# Tuning a minibinder against a pentatricopeptide repeat protein

The target was a pentatricopeptide repeat-containing protein from the Pentapetalae group of flowering plants, or possibly a single domain of it. Its binding site was a mostly helical surface, with aromatic and smaller nonpolar side chains bordered by polar ones.

Target sequence: MSAVMEYMQKYQYSWTSVTYNVLIDAFGRAGDLKQMEHLFRLMQSERIKPNCVTLCSLVRAYGQAGKADKIKGVLRFIDNSDVMLDTVFFNCLVDAFGRMECFAEMKDVLEMMKQKGCKPDKITYRTMVKAYSISGMKSHVKELQGLSESGWKSSIEDGEV

Starting minibinder, 63 residues: SLPPEEQKNRLLEAMAEAIQESDDAEPILSLYRRLPRTDDPDEIDRIRRELREYVEAERRRQQ

Predicted structure:
Amino acid sequence: MSAVMEYMQKYQYSWTSVTYNVLIDAFGRAGDLKQMEHLFRLMQSERIKPNCVTLCSLVRAYGQAGKADKIKGVLRFIDNSDVMLDTVFFNCLVDAFGRMECFAEMKDVLEMMKQKGCKPDKITYRTMVKAYSISGMKSHVKELQGLSESGWKSSIEDGEV
Amino acid sequence: SLPPEEQKNRLLEAMAEAIQESDDAEPILSLYRRLPRTDDPDEIDRIRRELREYVEAERRRQQ
């Protein structure tokens, strides 16, 4: 097989991964969880590895649908895989759990980030405060503010990181 | 002829491209929902033609 053929096969494989991720995200945004889940299974049966983009799309869709148990299933999938996680993915988790009012799980994401070597950033904390505020959880907002003399409270109020 | 799996993969790539160029993915998702229900080459060809017609119409609409 020529080097050109191998190069084209590599690019076709990469585009197929992007193809699945685009479709998974589109079905997830449309609320069609069955088709989204089918595509996720199909990409794996085709030996195309899910990545953080794939998993963010699943988490976002399940969060919008109120399916906390399904998000926990995504976490179990991650535990059995070699996917490298980043702060963007963890922010997807915080947002999803916050939207579902799963606040214990939302706080657990901070510990998970620490274990995986990812630091919470300004988006992480803004997302948490937004979730507590929208849900009327004023004591939890105060608790977060009362526990930190760092800058997160001041940064949130001032828009500082 | 191409194996059904390869035909579907090419169609999936075309659908992903169309979704990225469209403000409303739902018509394209409607076409996709038919694809897992068939390995019939004639139905796959119909889906391909419908996608092509939609993409061409959408591009003219967007200029």

At the start, the binder's first helix laid Ala16, Ile19 and Gln20 around target Val22. Its second helix gathered Leu29, Tyr32 and Arg33 around target Phe27. Each mutant was made from the best design so far, called the baseline, and compared with it. All structures and outcomes here came from computer predictions, not laboratory measurements.

## Mutant 1: Glu13Leu

Replacing Glu13 with leucine in the binder's first helix lowered predicted affinity. The glutamate had only grazed target Trp15 and Thr19, and the mutant could not be placed reliably on the target. A polar side chain may have suited this position better, though such faint contacts explained little.

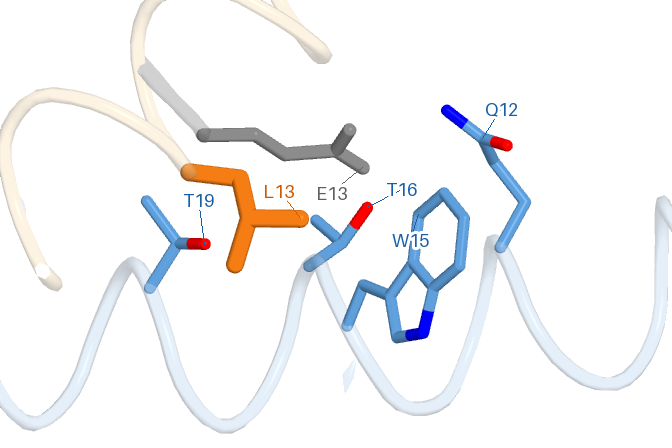
Glu13Leu near target Trp15 and Thr19, with the old side chain in gray, the new one in orange and target residues in blue. Here and below, any dashes link polar atoms that lie close in one sampled model; the text follows the consensus of the predictions, so the two can differ.

## Mutant 2: Arg33Glu

Predicted affinity fell with Arg33Glu, a charge reversal in the second helix. Arginine had rested against target Phe27 and Gln35 and formed a salt bridge with target Asp32. The mutant had no dependable binding pose, plausibly because glutamate turned the attraction to that aspartate into repulsion.

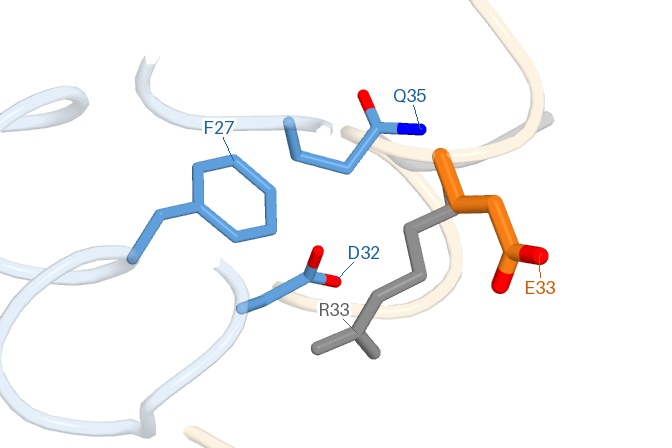
Arg33Glu overlaid on the earlier pose, beside target Phe27, Asp32 and Gln35.

## Mutant 3: Ala25Val

Ala25Val, also in the second helix, brought predicted affinity down. The alanine had just brushed target Ala26, and with valine the binder's placement became uncertain. Valine branches close to the backbone and favors helices less than alanine does, so crowding or a less stable helix could have been responsible.

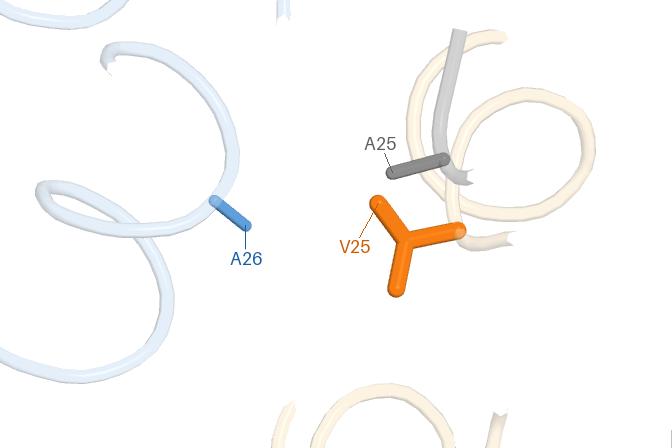
Binder Ala25Val next to target Ala26.

## Mutant 4: Leu29Trp

With tryptophan in place of Leu29, predicted affinity dropped. This second-helix leucine had nestled against target Ala26 and Phe27, whereas the mutant gave no convincing complex. Both side chains are hydrophobic, but the broad, rigid indole was probably too much for a space that accommodated leucine.

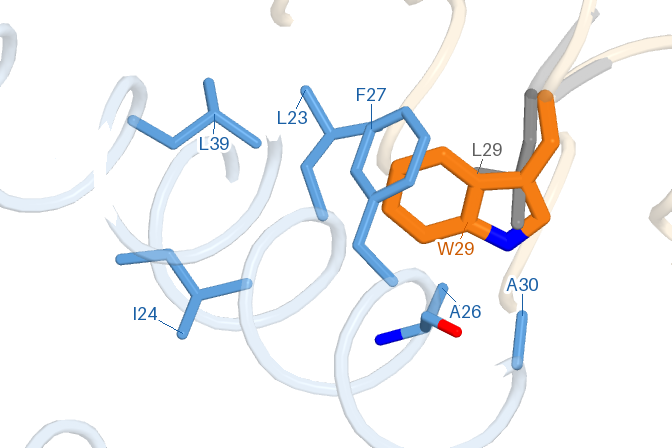
Leu29Trp laid onto the earlier pose, among target residues including Leu23, Ala26, Phe27 and Ala30.

## Mutant 5: Gln20Trp

The Gln20Trp substitution reduced predicted affinity, leaving the starting design as the baseline. Glutamine had leaned on target Val22 from the first helix, and no reliable pose emerged with tryptophan. A nonpolar neighbor, it seemed, was no guarantee that a large aromatic ring would fit.

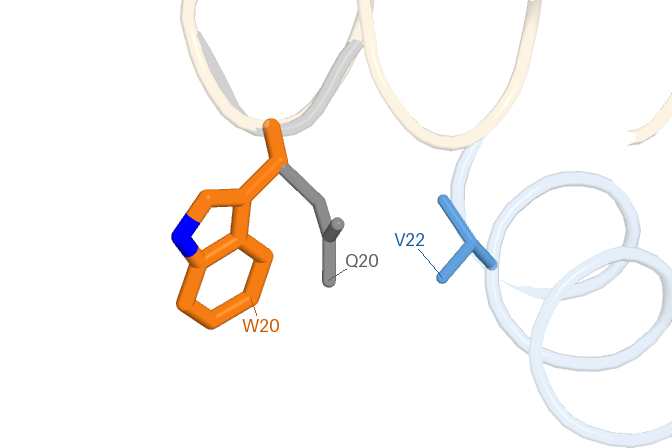
Gln20Trp superimposed on the earlier pose, with target Val22.

## Mutant 6: Glu5Arg

Predicted affinity rose when Glu5, early in the first helix, became arginine. The glutamate had sat close to target Glu46, putting negative charges side by side. Arginine formed a salt bridge with that same residue, and exchanging repulsion for attraction was the likely benefit. This mutant became the baseline.

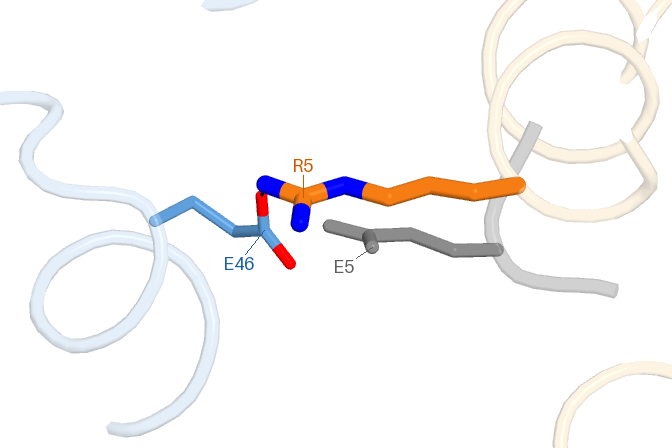
Binder Glu5Arg and target Glu46.

## Mutant 7: Glu13Gln

Glu13Gln raised predicted affinity sharply. In the baseline, the glutamate lay against target Thr19, while the glutamine settled against target Trp15 instead. An amide keeps glutamate's size and polarity without its charge, which may have suited the aromatic neighbor. Removing charge was probably not the whole story, since leucine had done that too, albeit in the starting design. Gln13 was carried forward with Arg5.

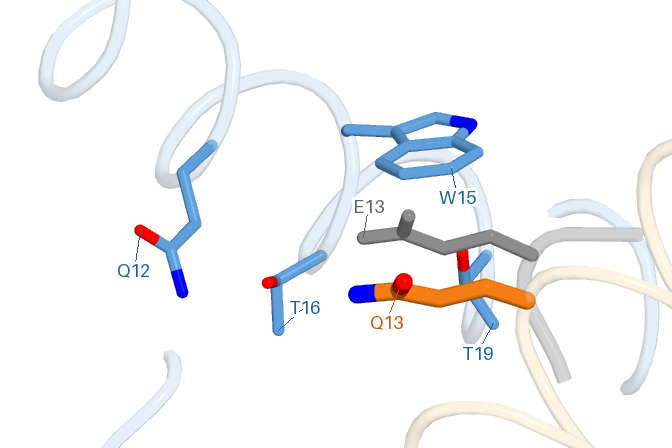
Glu13Gln with target Gln12, Trp15, Thr16 and Thr19.

## Mutant 8: Gln13Arg

Changing the new Gln13 to arginine left predicted affinity about level. Arginine lay against target Trp15 just as glutamine had. The position apparently accepted a long side chain with a hydrogen-bond-donating tip, whether neutral or positive. The baseline kept glutamine.

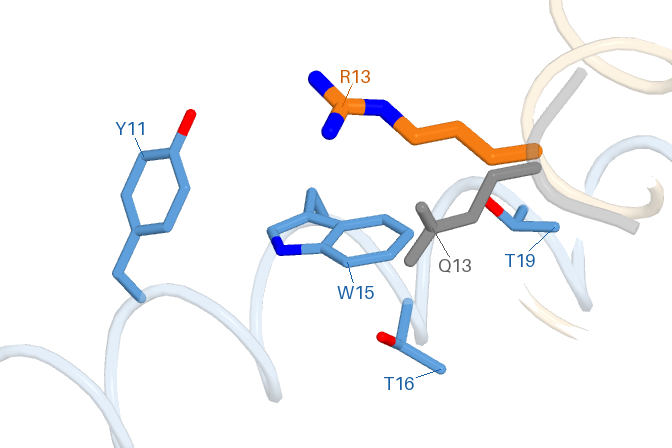
Gln13Arg with target Tyr11, Trp15, Thr16 and Thr19.

## Mutant 9: Arg5Glu

Returning Arg5 to glutamate caused a steep fall in predicted affinity. The salt bridge to target Glu46 disappeared, and the glutamate found no lasting partner. Further along the helix, binder Leu12 lost its contact with target Leu23, suggesting that the charge pair had helped seat the first helix in this pose.

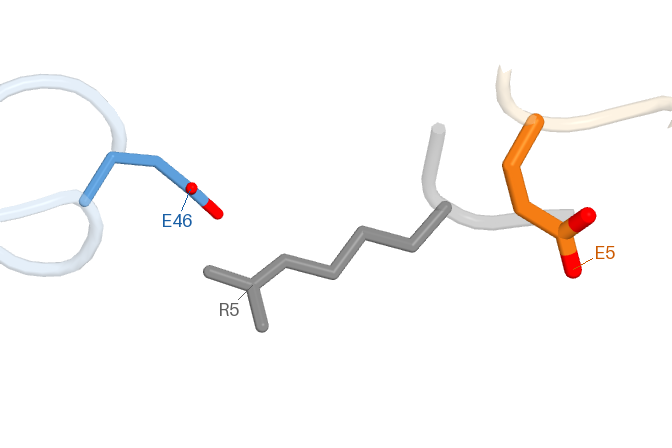
Binder Arg5Glu and target Glu46.

## Mutant 10: Ile19Met

Predicted affinity fell sharply with Ile19Met. From the first helix, isoleucine had fitted against target Val22 and Ala26, but the methionine mutant could not be positioned with confidence. Methionine is similarly nonpolar, yet unbranched and more flexible, so this patch seemed to depend on shape as well as hydrophobicity.

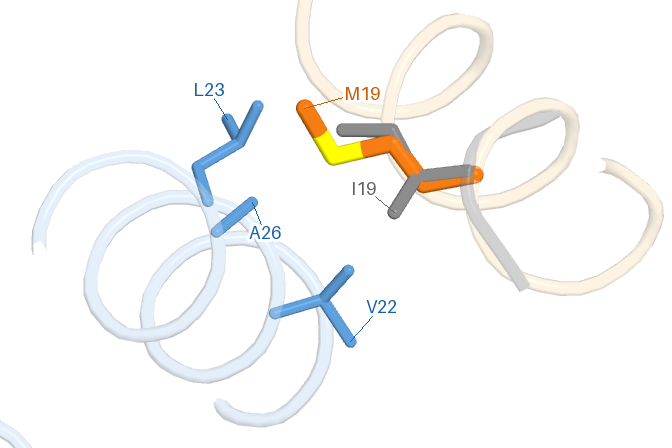
Ile19Met overlaid on the earlier pose, facing target Val22, Leu23 and Ala26.

## Mutant 11: Leu29Pro

Proline in place of Leu29 sent predicted affinity far down. Leucine had covered target Ala26 and Phe27, and the mutant lacked a trustworthy pose. Proline cannot donate the backbone hydrogen bond that a helix uses, so it may have distorted the second helix while also removing a useful nonpolar contact.

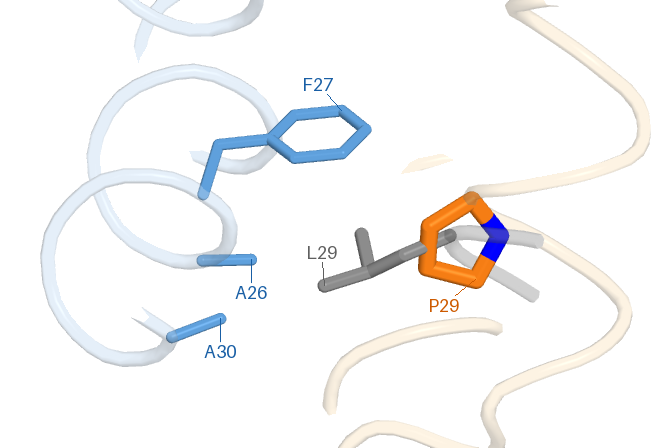
Leu29Pro placed on the earlier pose, near target Ala26, Phe27 and Ala30.

## Mutant 12: Gln20Ala

Trimming Gln20 to alanine lowered predicted affinity. Glutamine had reached target Val22, whereas alanine kept no consistent contact with the target, presumably because it was too short. Together with the earlier tryptophan, this pointed toward a medium-sized, flexible side chain here.

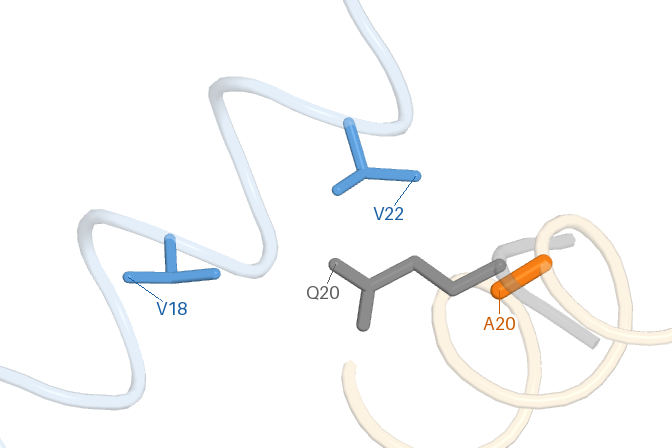
Gln20Ala beside target Val18 and Val22.

## Mutant 13: Arg33Lys

Arg33Lys produced a large drop in predicted affinity. The local contacts did not explain it, because lysine retained both the packing against target Phe27 and Gln35 and the salt bridge to target Asp32. The visible loss was on the other helix, where binder Arg5 no longer paired with target Glu46. That might have reflected a subtle change in how the binder sat.

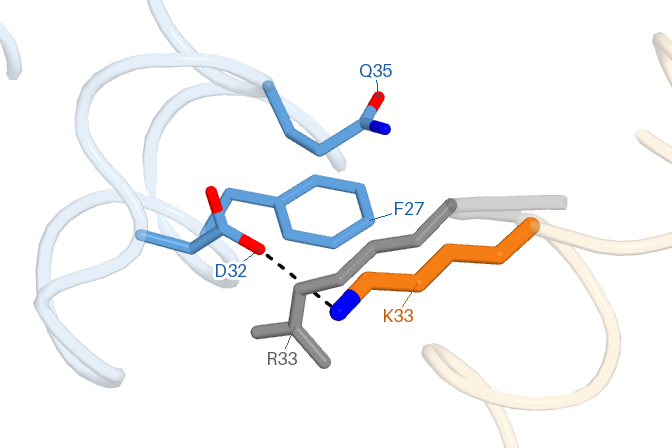
Arg33Lys with target Phe27, Asp32 and Gln35.

## Mutant 14: Glu26Tyr

When Glu26 in the second helix became tyrosine, predicted affinity plunged. Glutamate had made only glancing contact with target Ala30, yet the mutant had no well-defined place on the target. Either the added ring or the lost charge could have mattered, and the contacts did not distinguish them.

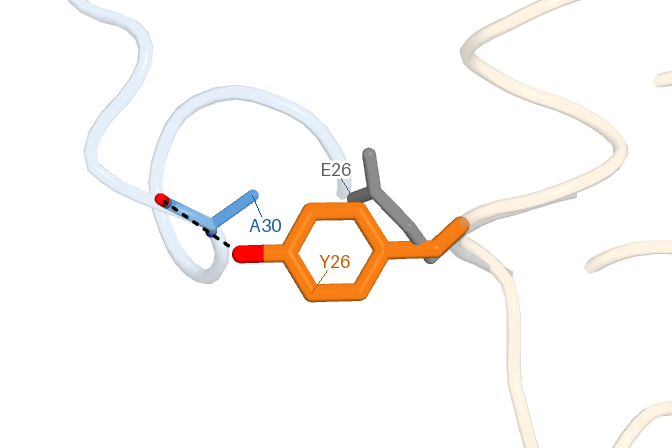
Binder Glu26Tyr near target Ala30.

## Mutant 15: Arg33Trp

Substituting tryptophan for Arg33 cut predicted affinity heavily. Arginine had combined packing against target Phe27 and Gln35 with a salt bridge to target Asp32. Tryptophan offers plenty of surface but no positive charge, a likely reason, along with its bulk, that no credible pose appeared.

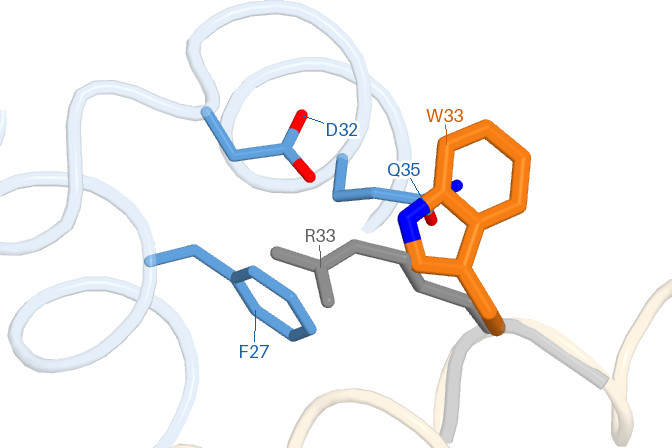
Arg33Trp superimposed on the earlier pose, by target Phe27, Asp32 and Gln35.

## Mutant 16: Leu12Val

Shortening Leu12 to valine in the first helix raised predicted affinity. Leucine had rested on target Leu23, but valine met target Trp15, and the binder shifted its pose. Binder Leu2 and Glu6 came to lie against target Tyr13, and binder Asn9 gained a hydrogen bond to target Trp15.

In exchange, binder Arg5 lost its salt bridge to target Glu46, and binder Tyr32 left target Leu39. The smaller side chain may have allowed an arrangement whose new contacts outweighed those losses. Val12 joined Arg5 and Gln13 in the baseline.

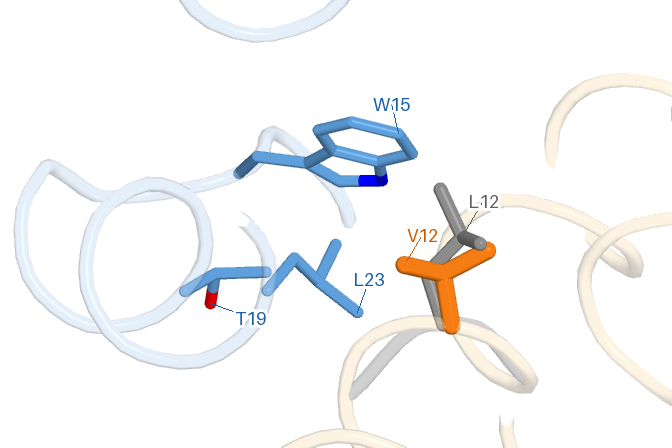
Leu12Val with the old binder laid onto the new pose, near target Trp15, Thr19 and Leu23.

## Mutant 17: Ile19Ala

A large fall in predicted affinity followed Ile19Ala. Where isoleucine had pressed against target Val22 and Ala26, alanine only skimmed the valine. Binder Ala16 picked up a contact with target Leu23, apparently too little to compensate. As with methionine, the result suggested a need for isoleucine's branched bulk.

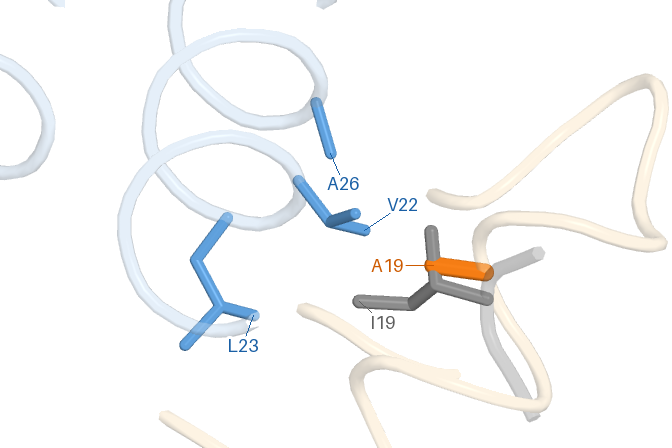
Ile19Ala facing target Val22, Leu23 and Ala26.

## Mutant 18: Arg33Lys

On the baseline containing Val12, Arg33Lys left predicted affinity essentially unchanged. Lysine preserved the contact with target Phe27 and the salt bridge to target Asp32, and also reached target Gln35. Its earlier penalty had coincided with losing the bridge from binder Arg5 to target Glu46. This baseline already lacked that bridge, which may explain the difference. Arg33 stayed.

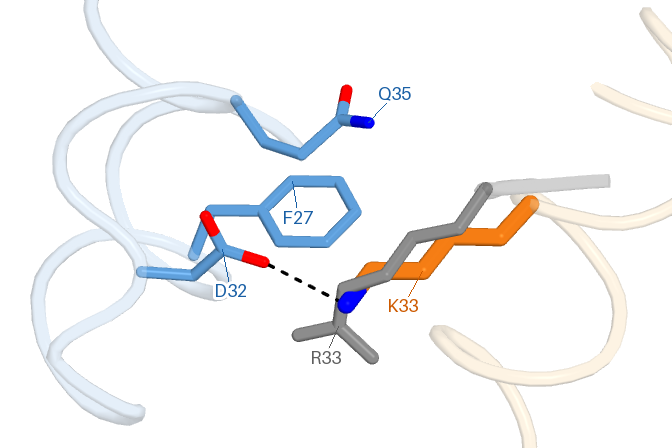
Arg33Lys alongside target Phe27, Asp32 and Gln35.

## Mutant 19: Glu26Trp

Predicted affinity declined with Glu26Trp. Tryptophan packed against target Ala30, which glutamate had hardly reached, but binder Leu2 and Arg10 both lost contact with target Tyr13. Extra packing on the second helix seemed to come at the expense of the fit near the binder's N-terminus.

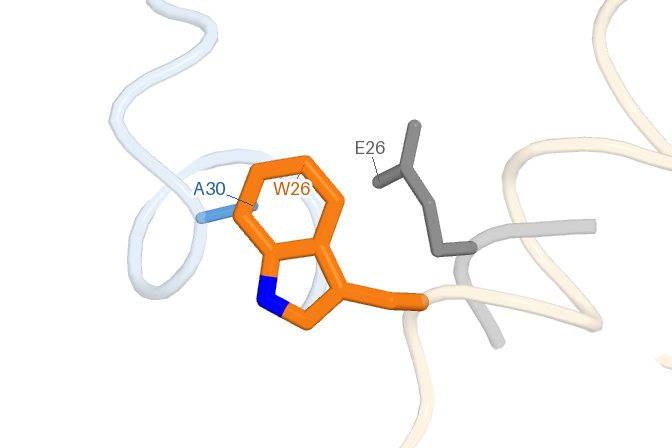
Binder Glu26Trp near target Ala30.

## The final design: Glu5Arg/Leu12Val/Glu13Gln

The best design was mutant 16, carrying Glu5Arg/Leu12Val/Glu13Gln. Its predicted affinity was far above that of the starting design, and its interface was modelled with confidence.

Final sequence: SLPPREQKNRLVQAMAEAIQESDDAEPILSLYRRLPRTDDPDEIDRIRRELREYVEAERRRQQ

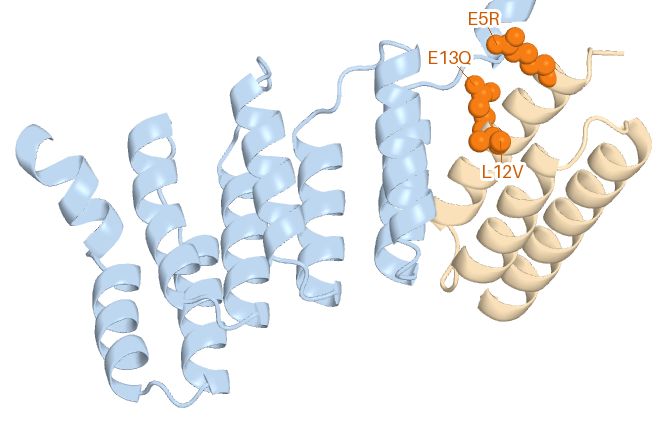
The whole final complex, with the target in pale blue, the binder in pale orange and the side chains that differ from the start as orange spheres.

## What this target wants from a binder

The predictions favored closely fitted nonpolar side chains at the center: binder Ile19 against target Val22 and Ala26, and binder Leu29 against target Ala26 and Phe27. Neither tolerated the replacements tried. Around them, binder Gln20 reached target Val22, binder Ala16 met target Thr19 and Val22, and binder Tyr32 spanned target Trp15, Leu23 and Phe27.

Near target Tyr13 and Trp15, they favored a compact valine at binder position 12 and a long, polar, non-acidic residue at binder position 13. In the final complex, that glutamine hydrogen-bonded to the backbone of target Ser14. Binder Leu2, Glu6, Asn9 and Arg10 surrounded target Tyr13, with Asn9 also hydrogen-bonding to target Trp15, although those positions were never varied.

Positive charge was preferred at binder position 33, opposite target Asp32, where arginine was more dependable than lysine. Binder Arg5 helped in the earlier pose, but its value after the shift went untested.

The predictions argued against acidic residues facing target Asp32 or Glu46, proline at binder position 29, valine at 25, and trimming 19 or 20 to alanine. Large aromatics lowered predicted affinity wherever they were introduced, at binder positions 20, 26, 29 and 33.